# Point mutations in a nanobody modelled against clostridial FlgN

The starting design was a 114-residue nanobody (VHH), modelled against a helical surface of the flagellar protein FlgN from Clostridia. No laboratory measurements were made: every structure and every effect described here was computed. Residues are numbered sequentially along each chain, not by an antibody scheme.

Target sequence: MQIDNIEEMKILLIEIEEVFTNLDDVKKDIENKICIKEAEQEDYLHELELAKLNGIEIMKVSNALIKTRKERRILKNKLELINTLKGYTDKYITKGIIADTKQAIQNINTLKSNQEAKEYTPRVVKGLKCAKKKKEE

Starting nanobody: QVQLVESGGGLVQVGGSLRLSCVVSGSTLIFLSMGWYRQAPGKRREMVADIDLDGTTFYAGSVKGRFTISRDNAKKTSYLQMNNVKPEDTGVYYCRLLGFRFYWGQGTQVTVSS

Predicted starting complex, target first:
């Protein structure tokens, strides 16, 4: 990451804040997808148990079951990772930190607006000529 | 700002086919999944199909075997191919993007007529 790209840094802060705010919804989405794959798995298991299948049909259902189970495993692994991240964020990322992050984003926007309006509030060097401007309205 | 623009909706005859597209514009660093939801009048919005970044697909039982979802990551586009449509498929179809949060399109009407 290049430090001299403030716009990219602001975008990263926004997306980080969104992670902290929306992690429960992401977790719920993964849980729903696991439920879908578990329902598919049950459907294939019942087809193998209850339907009268020829050898070709058995192979097709078995291959579908294998695929569904592999996809389910990937989702469960993702859920484990999300729960690990949620453990960290629930413990360390308080509502106060989230609010401070939102404020930092807003402060960057305000500073950029002041710069565009040719208004600058010096913090270190006083008496600068560049701090003078005229606003007609 | 992330925007989702749906296209391809309209009127289709029972048993016909229709292809919906959703194009993502704007800046985001993460595109995890792209999906389609639908809402019939007086009913709750329901998932139709979803596709994760790794290509894993998810379908509602009512459309599995008839609808196919795909994505083109280079074009930031998802597609919903709707085949053998039924009157029950009528509704407003919404594109959904999961980045760090959910983004929703404005919706496109699909009407299945006899």
């Amino acid at each position: 990451m290049q430090i001299d790209n403030i716009e990219e840094m602001k975008i990263l802060l926004i997306e980080i804040e969104e992670v902290f705010t929306n992690l429960d919804d992401v977790k719920k989405d993964i849980e729903n997808k696991i439920c879908i794959k578990e329902a598919e798995q049950e459907d294939y298991l019942h087809e193998l148990e209850l339907a009268k299948l020829n050898g070709i049909e058995i192979m097709k259902v078995s291959n579908a079951l294998i695929k569904t189970r592999k996809e389910r495993r990937i989702l469960k692994n993702k859920l484990e990772l999300i729960n690990t991240l949620k453990g960290y964020t629930d413990k360390y990322i308080t509502k106060g930190i989230i609010a401070d992050t939102k404020q930092a984003i807003q402060n960057i926007n305000t500073l950029k607006s002041n710069q565009e309006a040719k208004e600058y509030t010096p913090r270190v060097v006083k008496g600068l000529k560049c701090a003078k401007k005229k606003k007609e309205e | 700002q992330v925007q989702l623009v749906e296209s391809g909706g309209g009127l289709v005859q029972v048993g016909g086919s229709l292809r919906l597209s959703c194009v993502v514009s704007g800046s985001t660093l993460i595109f995890l999944s792209m999906g389609w939801y639908r809402q019939a009048p007086g009913k709750r919005r329901e998932m139709v199909a979803d596709i994760d970044l790794d290509g894993t697909t998810f379908y509602a039982g009512s459309v599995k075997g008839r609808f196919t979802i795909s994505r083109d990551n280079a074009k930031k586009t998802s597609y919903l191919q709707m085949n053998n449509v039924k009157p029950e498929d009528t509704g407003v179809y919404y594109c959904r993007l999961l980045g760090f949060r959910f983004y929703w399109g404005q919706g496109t009407q699909v009407t299945v007529s006899s």

All three binding loops met the target. In CDR1, T28 and the backbone of L29 hydrogen-bonded to target E15. In CDR2, D50, D52 and D54 formed salt bridges with target lysines K33 and K78, while T56, T57 and F58 contacted the neighboring surface. In CDR3, R96 paired with target D29, and F100, R101 and F102 lay along the helix from target E15 to D29. Framework K64 formed a salt bridge with target E40.

Each variant was compared with the parent sequence, meaning the best design up to that point.

## 1. R96S

Replacing R96 in CDR3 with serine weakened predicted binding. The arginine had formed a salt bridge with target D29, although it also lay near the like charge of target K33. The variant could not be placed reliably, but a short, neutral serine cannot supply that bridge, which was probably worth more than the repulsion cost. R96 was retained.

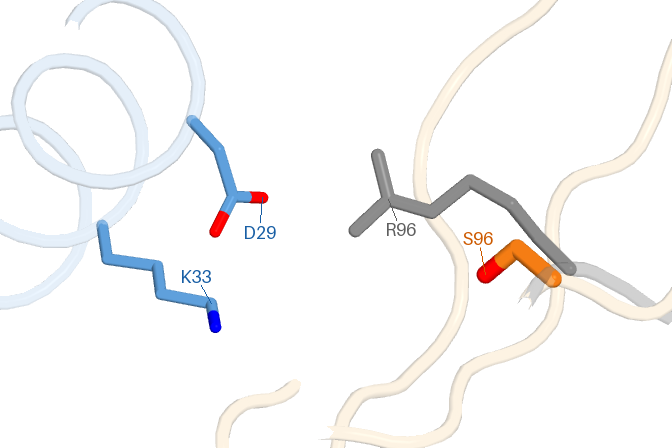
R96S beside target D29 and K33, with the old side chain in gray, the new one in orange and target residues in blue. Throughout, dashed lines are the polar contacts of just the one model drawn; the description keeps to bonds found in a majority of the models.

## 2. S33L

Predicted affinity fell sharply with S33L in CDR1, and the mutation was discarded. The binder's serine had only grazed target K33, and the variant had no dependable binding geometry. Leucine may have crowded the charged groups around that lysine, though the sparse original contact did not establish a cause.

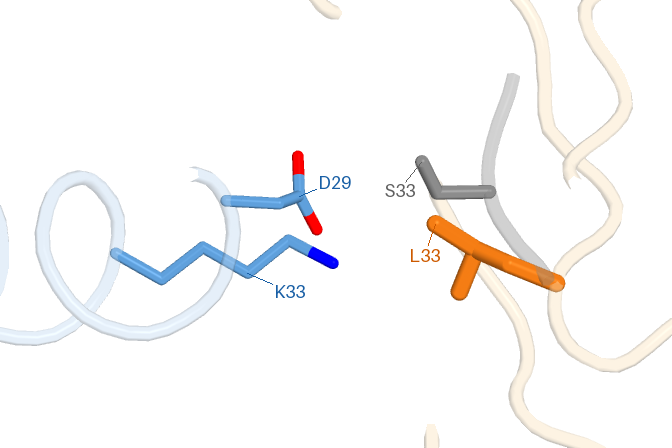
S33L with target D29 and K33.

## 3. L98K

The CDR3 mutation L98K gave much weaker predicted binding and was dropped. Leucine had made only marginal contact with target V26 and D29. Lysine could in principle pair with the aspartate, but no convincing complex emerged. One possibility is that a charge was poorly accommodated so near the nonpolar valine and the binder's own R96.

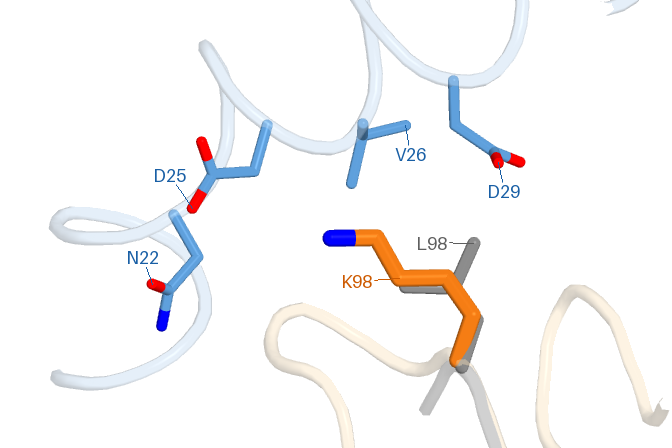
L98K with target N22, D25, V26 and D29.

## 4. D50S

With serine in place of CDR2 residue D50, predicted affinity dropped steeply. The aspartate had both rested against target K33 and formed a salt bridge with it. The variant's orientation was uncertain, but the result suggested that a neutral hydroxyl could not replace the carboxylate opposite this lysine. The parent sequence kept D50.

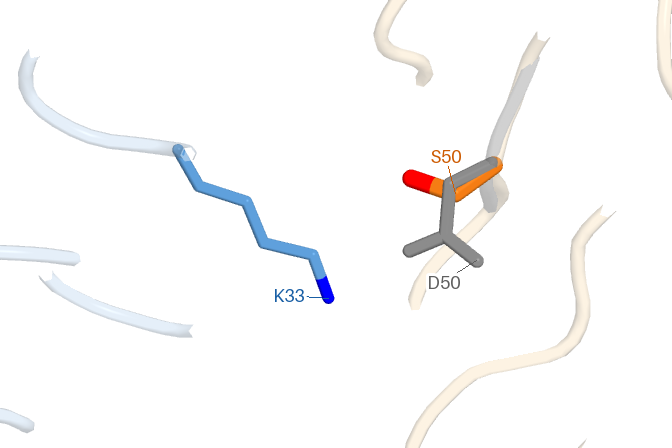
D50S near target K33, with the variant laid onto the earlier design's pose.

## 5. F100N

F100N, in CDR3, made predicted binding far weaker and was not kept. The phenyl ring had lain against target E15 and V19, where it could cover nonpolar carbon atoms. Asparagine is smaller and polar, so loss of that cover was a plausible cause, although the variant yielded no trustworthy contacts to confirm it.

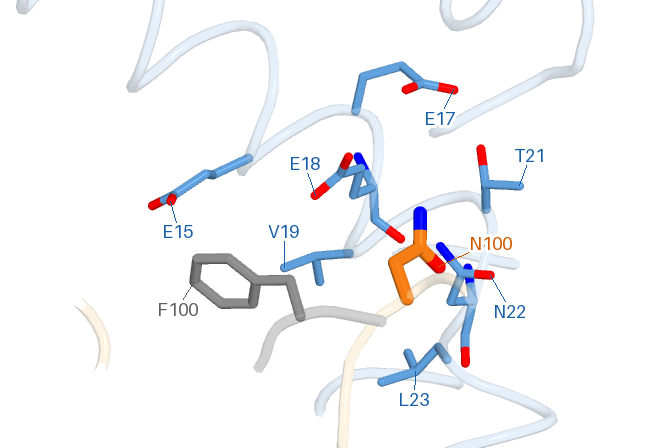
F100N, laid onto the earlier design's pose, with target residues including E15, E18, V19 and N22.

## 6. R101M

A large fall in predicted affinity followed R101M in CDR3, so the arginine stayed. It had packed against target E18 and N22 without forming a salt bridge, and the methionine variant found no well-defined position on the target. Methionine retains a long, flexible chain, which suggested that arginine's charged, polar end mattered on this acidic stretch of helix.

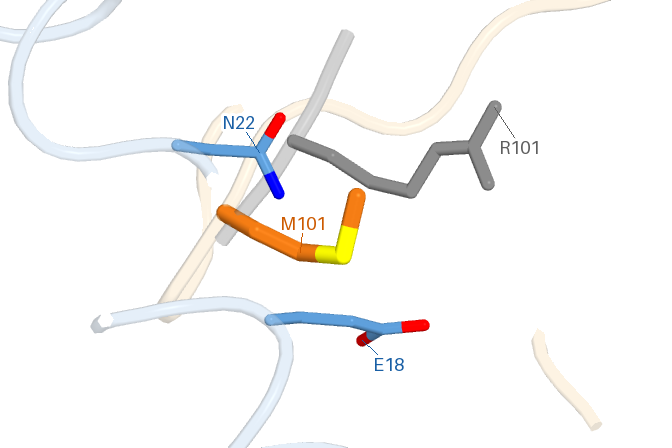
R101M with target E18 and N22.

## 7. F58Y

Predicted binding was essentially unchanged by F58Y in CDR2. Phenylalanine had contacted target K33, I36, K37 and L75, and tyrosine kept all of these except I36. Either ring apparently suited a patch formed by hydrophobic residues and lysine stems, while the added hydroxyl gained no hydrogen bond. The parent sequence was left as it was.

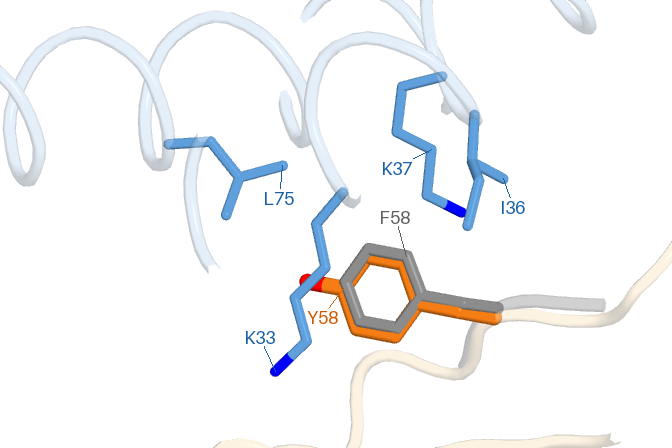
F58Y with target K33, I36, K37 and L75.

## 8. T57Q

Exchanging T57 in CDR2 for glutamine left predicted affinity about level. Both residues hydrogen-bonded to target K37 through the binder's backbone, which probably explains why the side chain made little difference. The mutation was not carried forward.

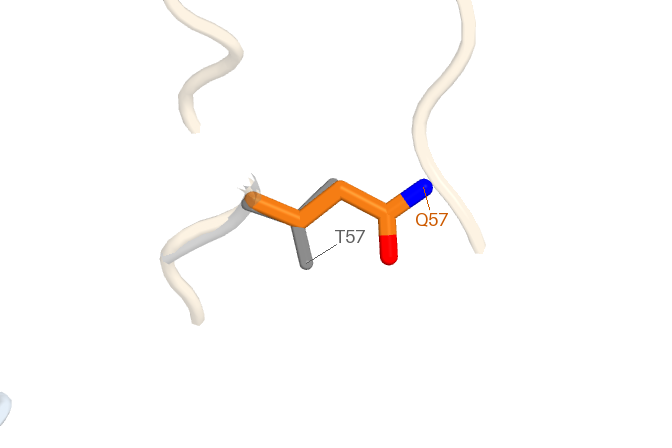
Close-up of T57Q, with no target residue near enough to be drawn.

## 9. L29S

L29S in CDR1 strengthened predicted binding. The leucine had packed against target E15 and made a backbone hydrogen bond to it, whereas serine had no consistent contact with the target. The contacts therefore did not explain the gain, though a small polar residue may have let the loop settle more favorably. This variant became the parent sequence.

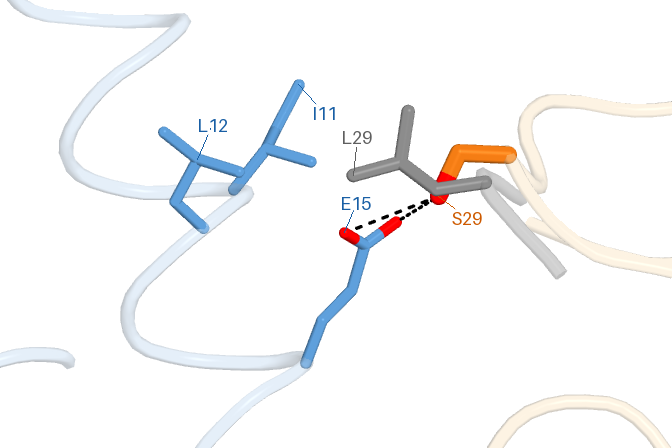
L29S with target I11, L12 and E15.

## 10. T56I

On the new parent sequence, T56I in CDR2 had no appreciable effect on predicted affinity. Isoleucine preserved threonine's contact with target E71 and also reached the hydrophobic target I74. Elsewhere, binder S33 gained a hydrogen bond to target K33, while binder D52 lost its salt bridge to that lysine. These changes may have offset one another, and T56 was kept.

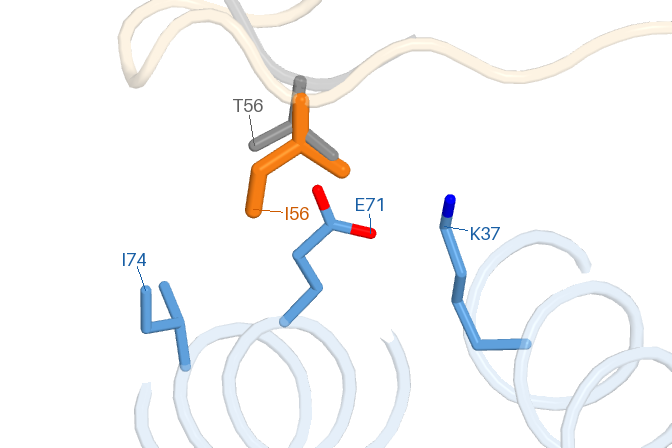
T56I with target K37, E71 and I74.

## 11. D54L

Predicted binding was weaker for D54L in CDR2, which was set aside. In this parent sequence, D54 only brushed target I74 and K78. Leucine made no lasting contact, and the bridge from binder D52 to target K33 disappeared. Because T56I had lost the same bridge without a net penalty, removing a negative charge near K78 may also have contributed.

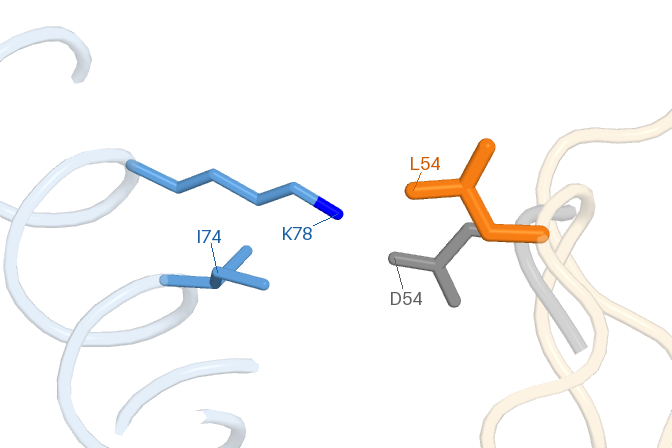
D54L with target I74 and K78.

## 12. D52Y

Predicted affinity fell when tyrosine replaced D52 in CDR2. The aspartate's salt bridge with target K33 gave way to a hydrogen bond with target D29 and packing against target K33, L75 and K78. The broader contact apparently did not compensate for losing a negative charge between two lysines, and the variant was not adopted.

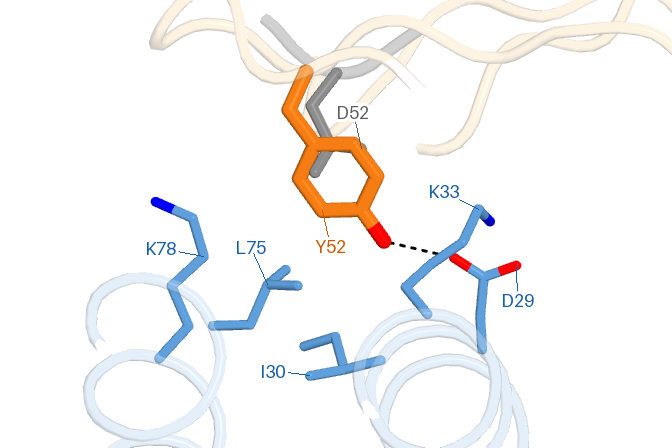
D52Y with target D29, I30, K33, L75 and K78.

## 13. D52E

D52E, at the same position, gave predicted binding comparable to that of the parent sequence. Glutamate kept the bridge to target K33 and added one to target K78, but also approached the like charge of target D29, possibly cancelling the benefit. Together with D52Y, this suggested that charge mattered more here than exact length. D52 remained.

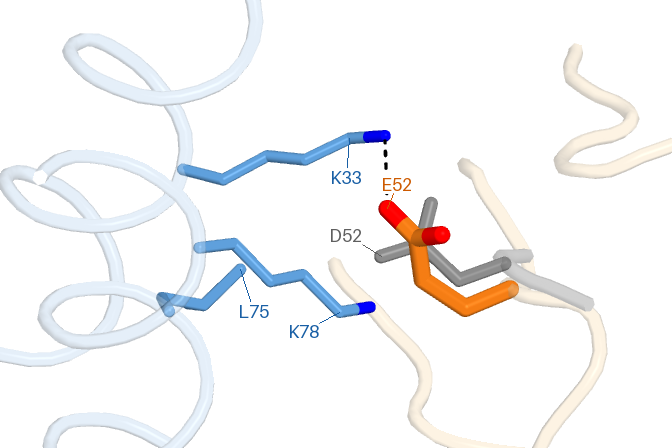
D52E with target K33, L75 and K78.

## 14. G99R

Predicted affinity rose with G99R in CDR3. Glycine had made no persistent contact with the target, whereas arginine formed a salt bridge with target E15. A long, positive side chain suited this glutamate, which binder residue 29 had stopped contacting after L29S, and the new bridge was the likely source of the gain. The variant, carrying both L29S and G99R, became the parent sequence.

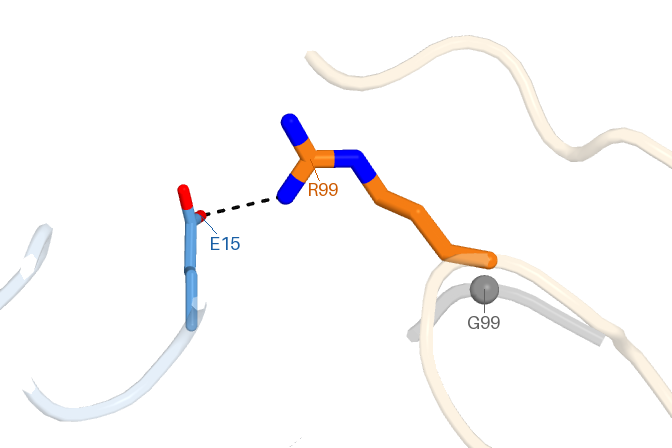
G99R with target E15.

## 15. F58Y

Tested again on this parent sequence, F58Y neither raised nor lowered predicted affinity noticeably. Phenylalanine and tyrosine both lay against target K33, K37 and L75, again suggesting that the shared ring provided the useful contact. F58 was retained.

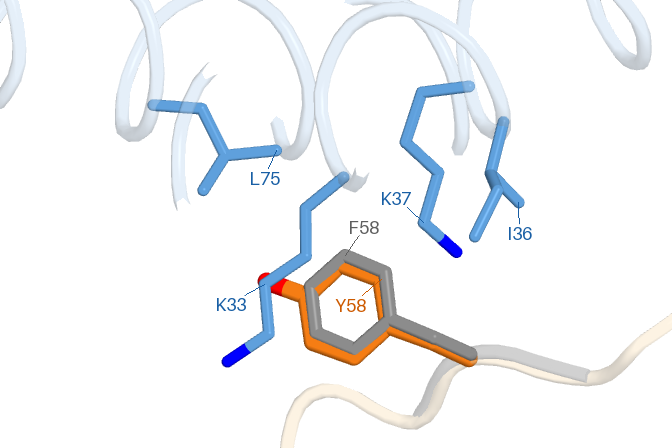
F58Y in the later parent sequence, with target K33, I36, K37 and L75.

## 16. R99K

Changing the new CDR3 arginine to lysine, R99K, left predicted binding much the same. Lysine preserved the salt bridge with target E15, so a positive charge on a long side chain seemed sufficient. The parent sequence kept R99.

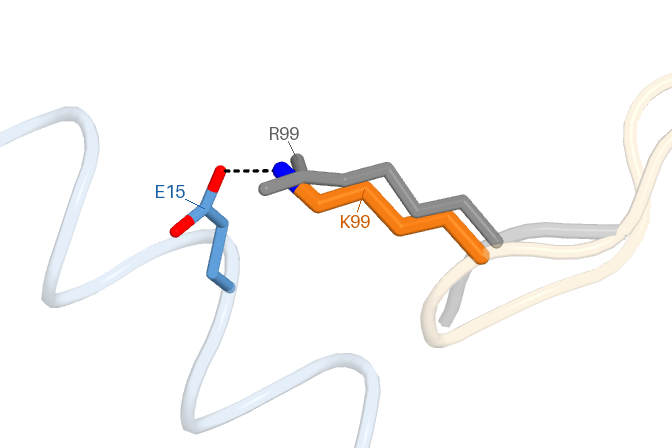
R99K with target E15.

## Final design

The best design carried L29S and G99R. Its predicted binding was far stronger than that of the starting nanobody, although the modelled interface was only moderately confident.

Final sequence: QVQLVESGGGLVQVGGSLRLSCVVSGSTSIFLSMGWYRQAPGKRREMVADIDLDGTTFYAGSVKGRFTISRDNAKKTSYLQMNNVKPEDTGVYYCRLLRFRFYWGQGTQVTVSS

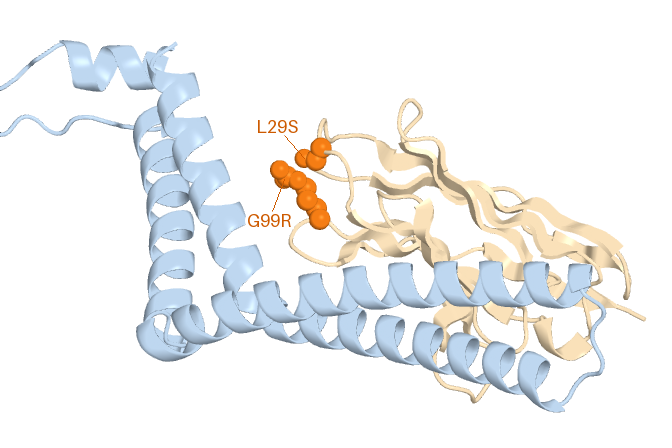
The whole final complex, with the target in pale blue, the binder in pale orange and the side chains that differ from the start as orange spheres.

## What the target wants from a binder

The predictions favored charges matched to two regions of the target. Along its acidic stretch, they favored arginine or lysine at binder position 99 opposite target E15, arginine at 96 opposite target D29, and arginine at 101 against target E18 and N22. Facing target K33 and K78, they favored aspartate at binder position 50 and either acidic residue at 52, with aspartate preferred to leucine at 54.

Aromatic rings supplied much of the packing. Phenylalanine was favored at binder position 100, over target E15 and V19, and phenylalanine or tyrosine served at 58, against target K33, K37 and L75. Binder F102, M47 and K64 also contacted the target in the final model but were never varied. Positions 56 and 57 tolerated the substitutions tried, and serine was preferred to leucine at 29.

The predictions argued against neutralizing the interface charges or replacing F100 with a small polar residue. They also disfavored leucine at binder position 33 and lysine at 98, where large predicted losses occurred even though the original residues made little contact with the target.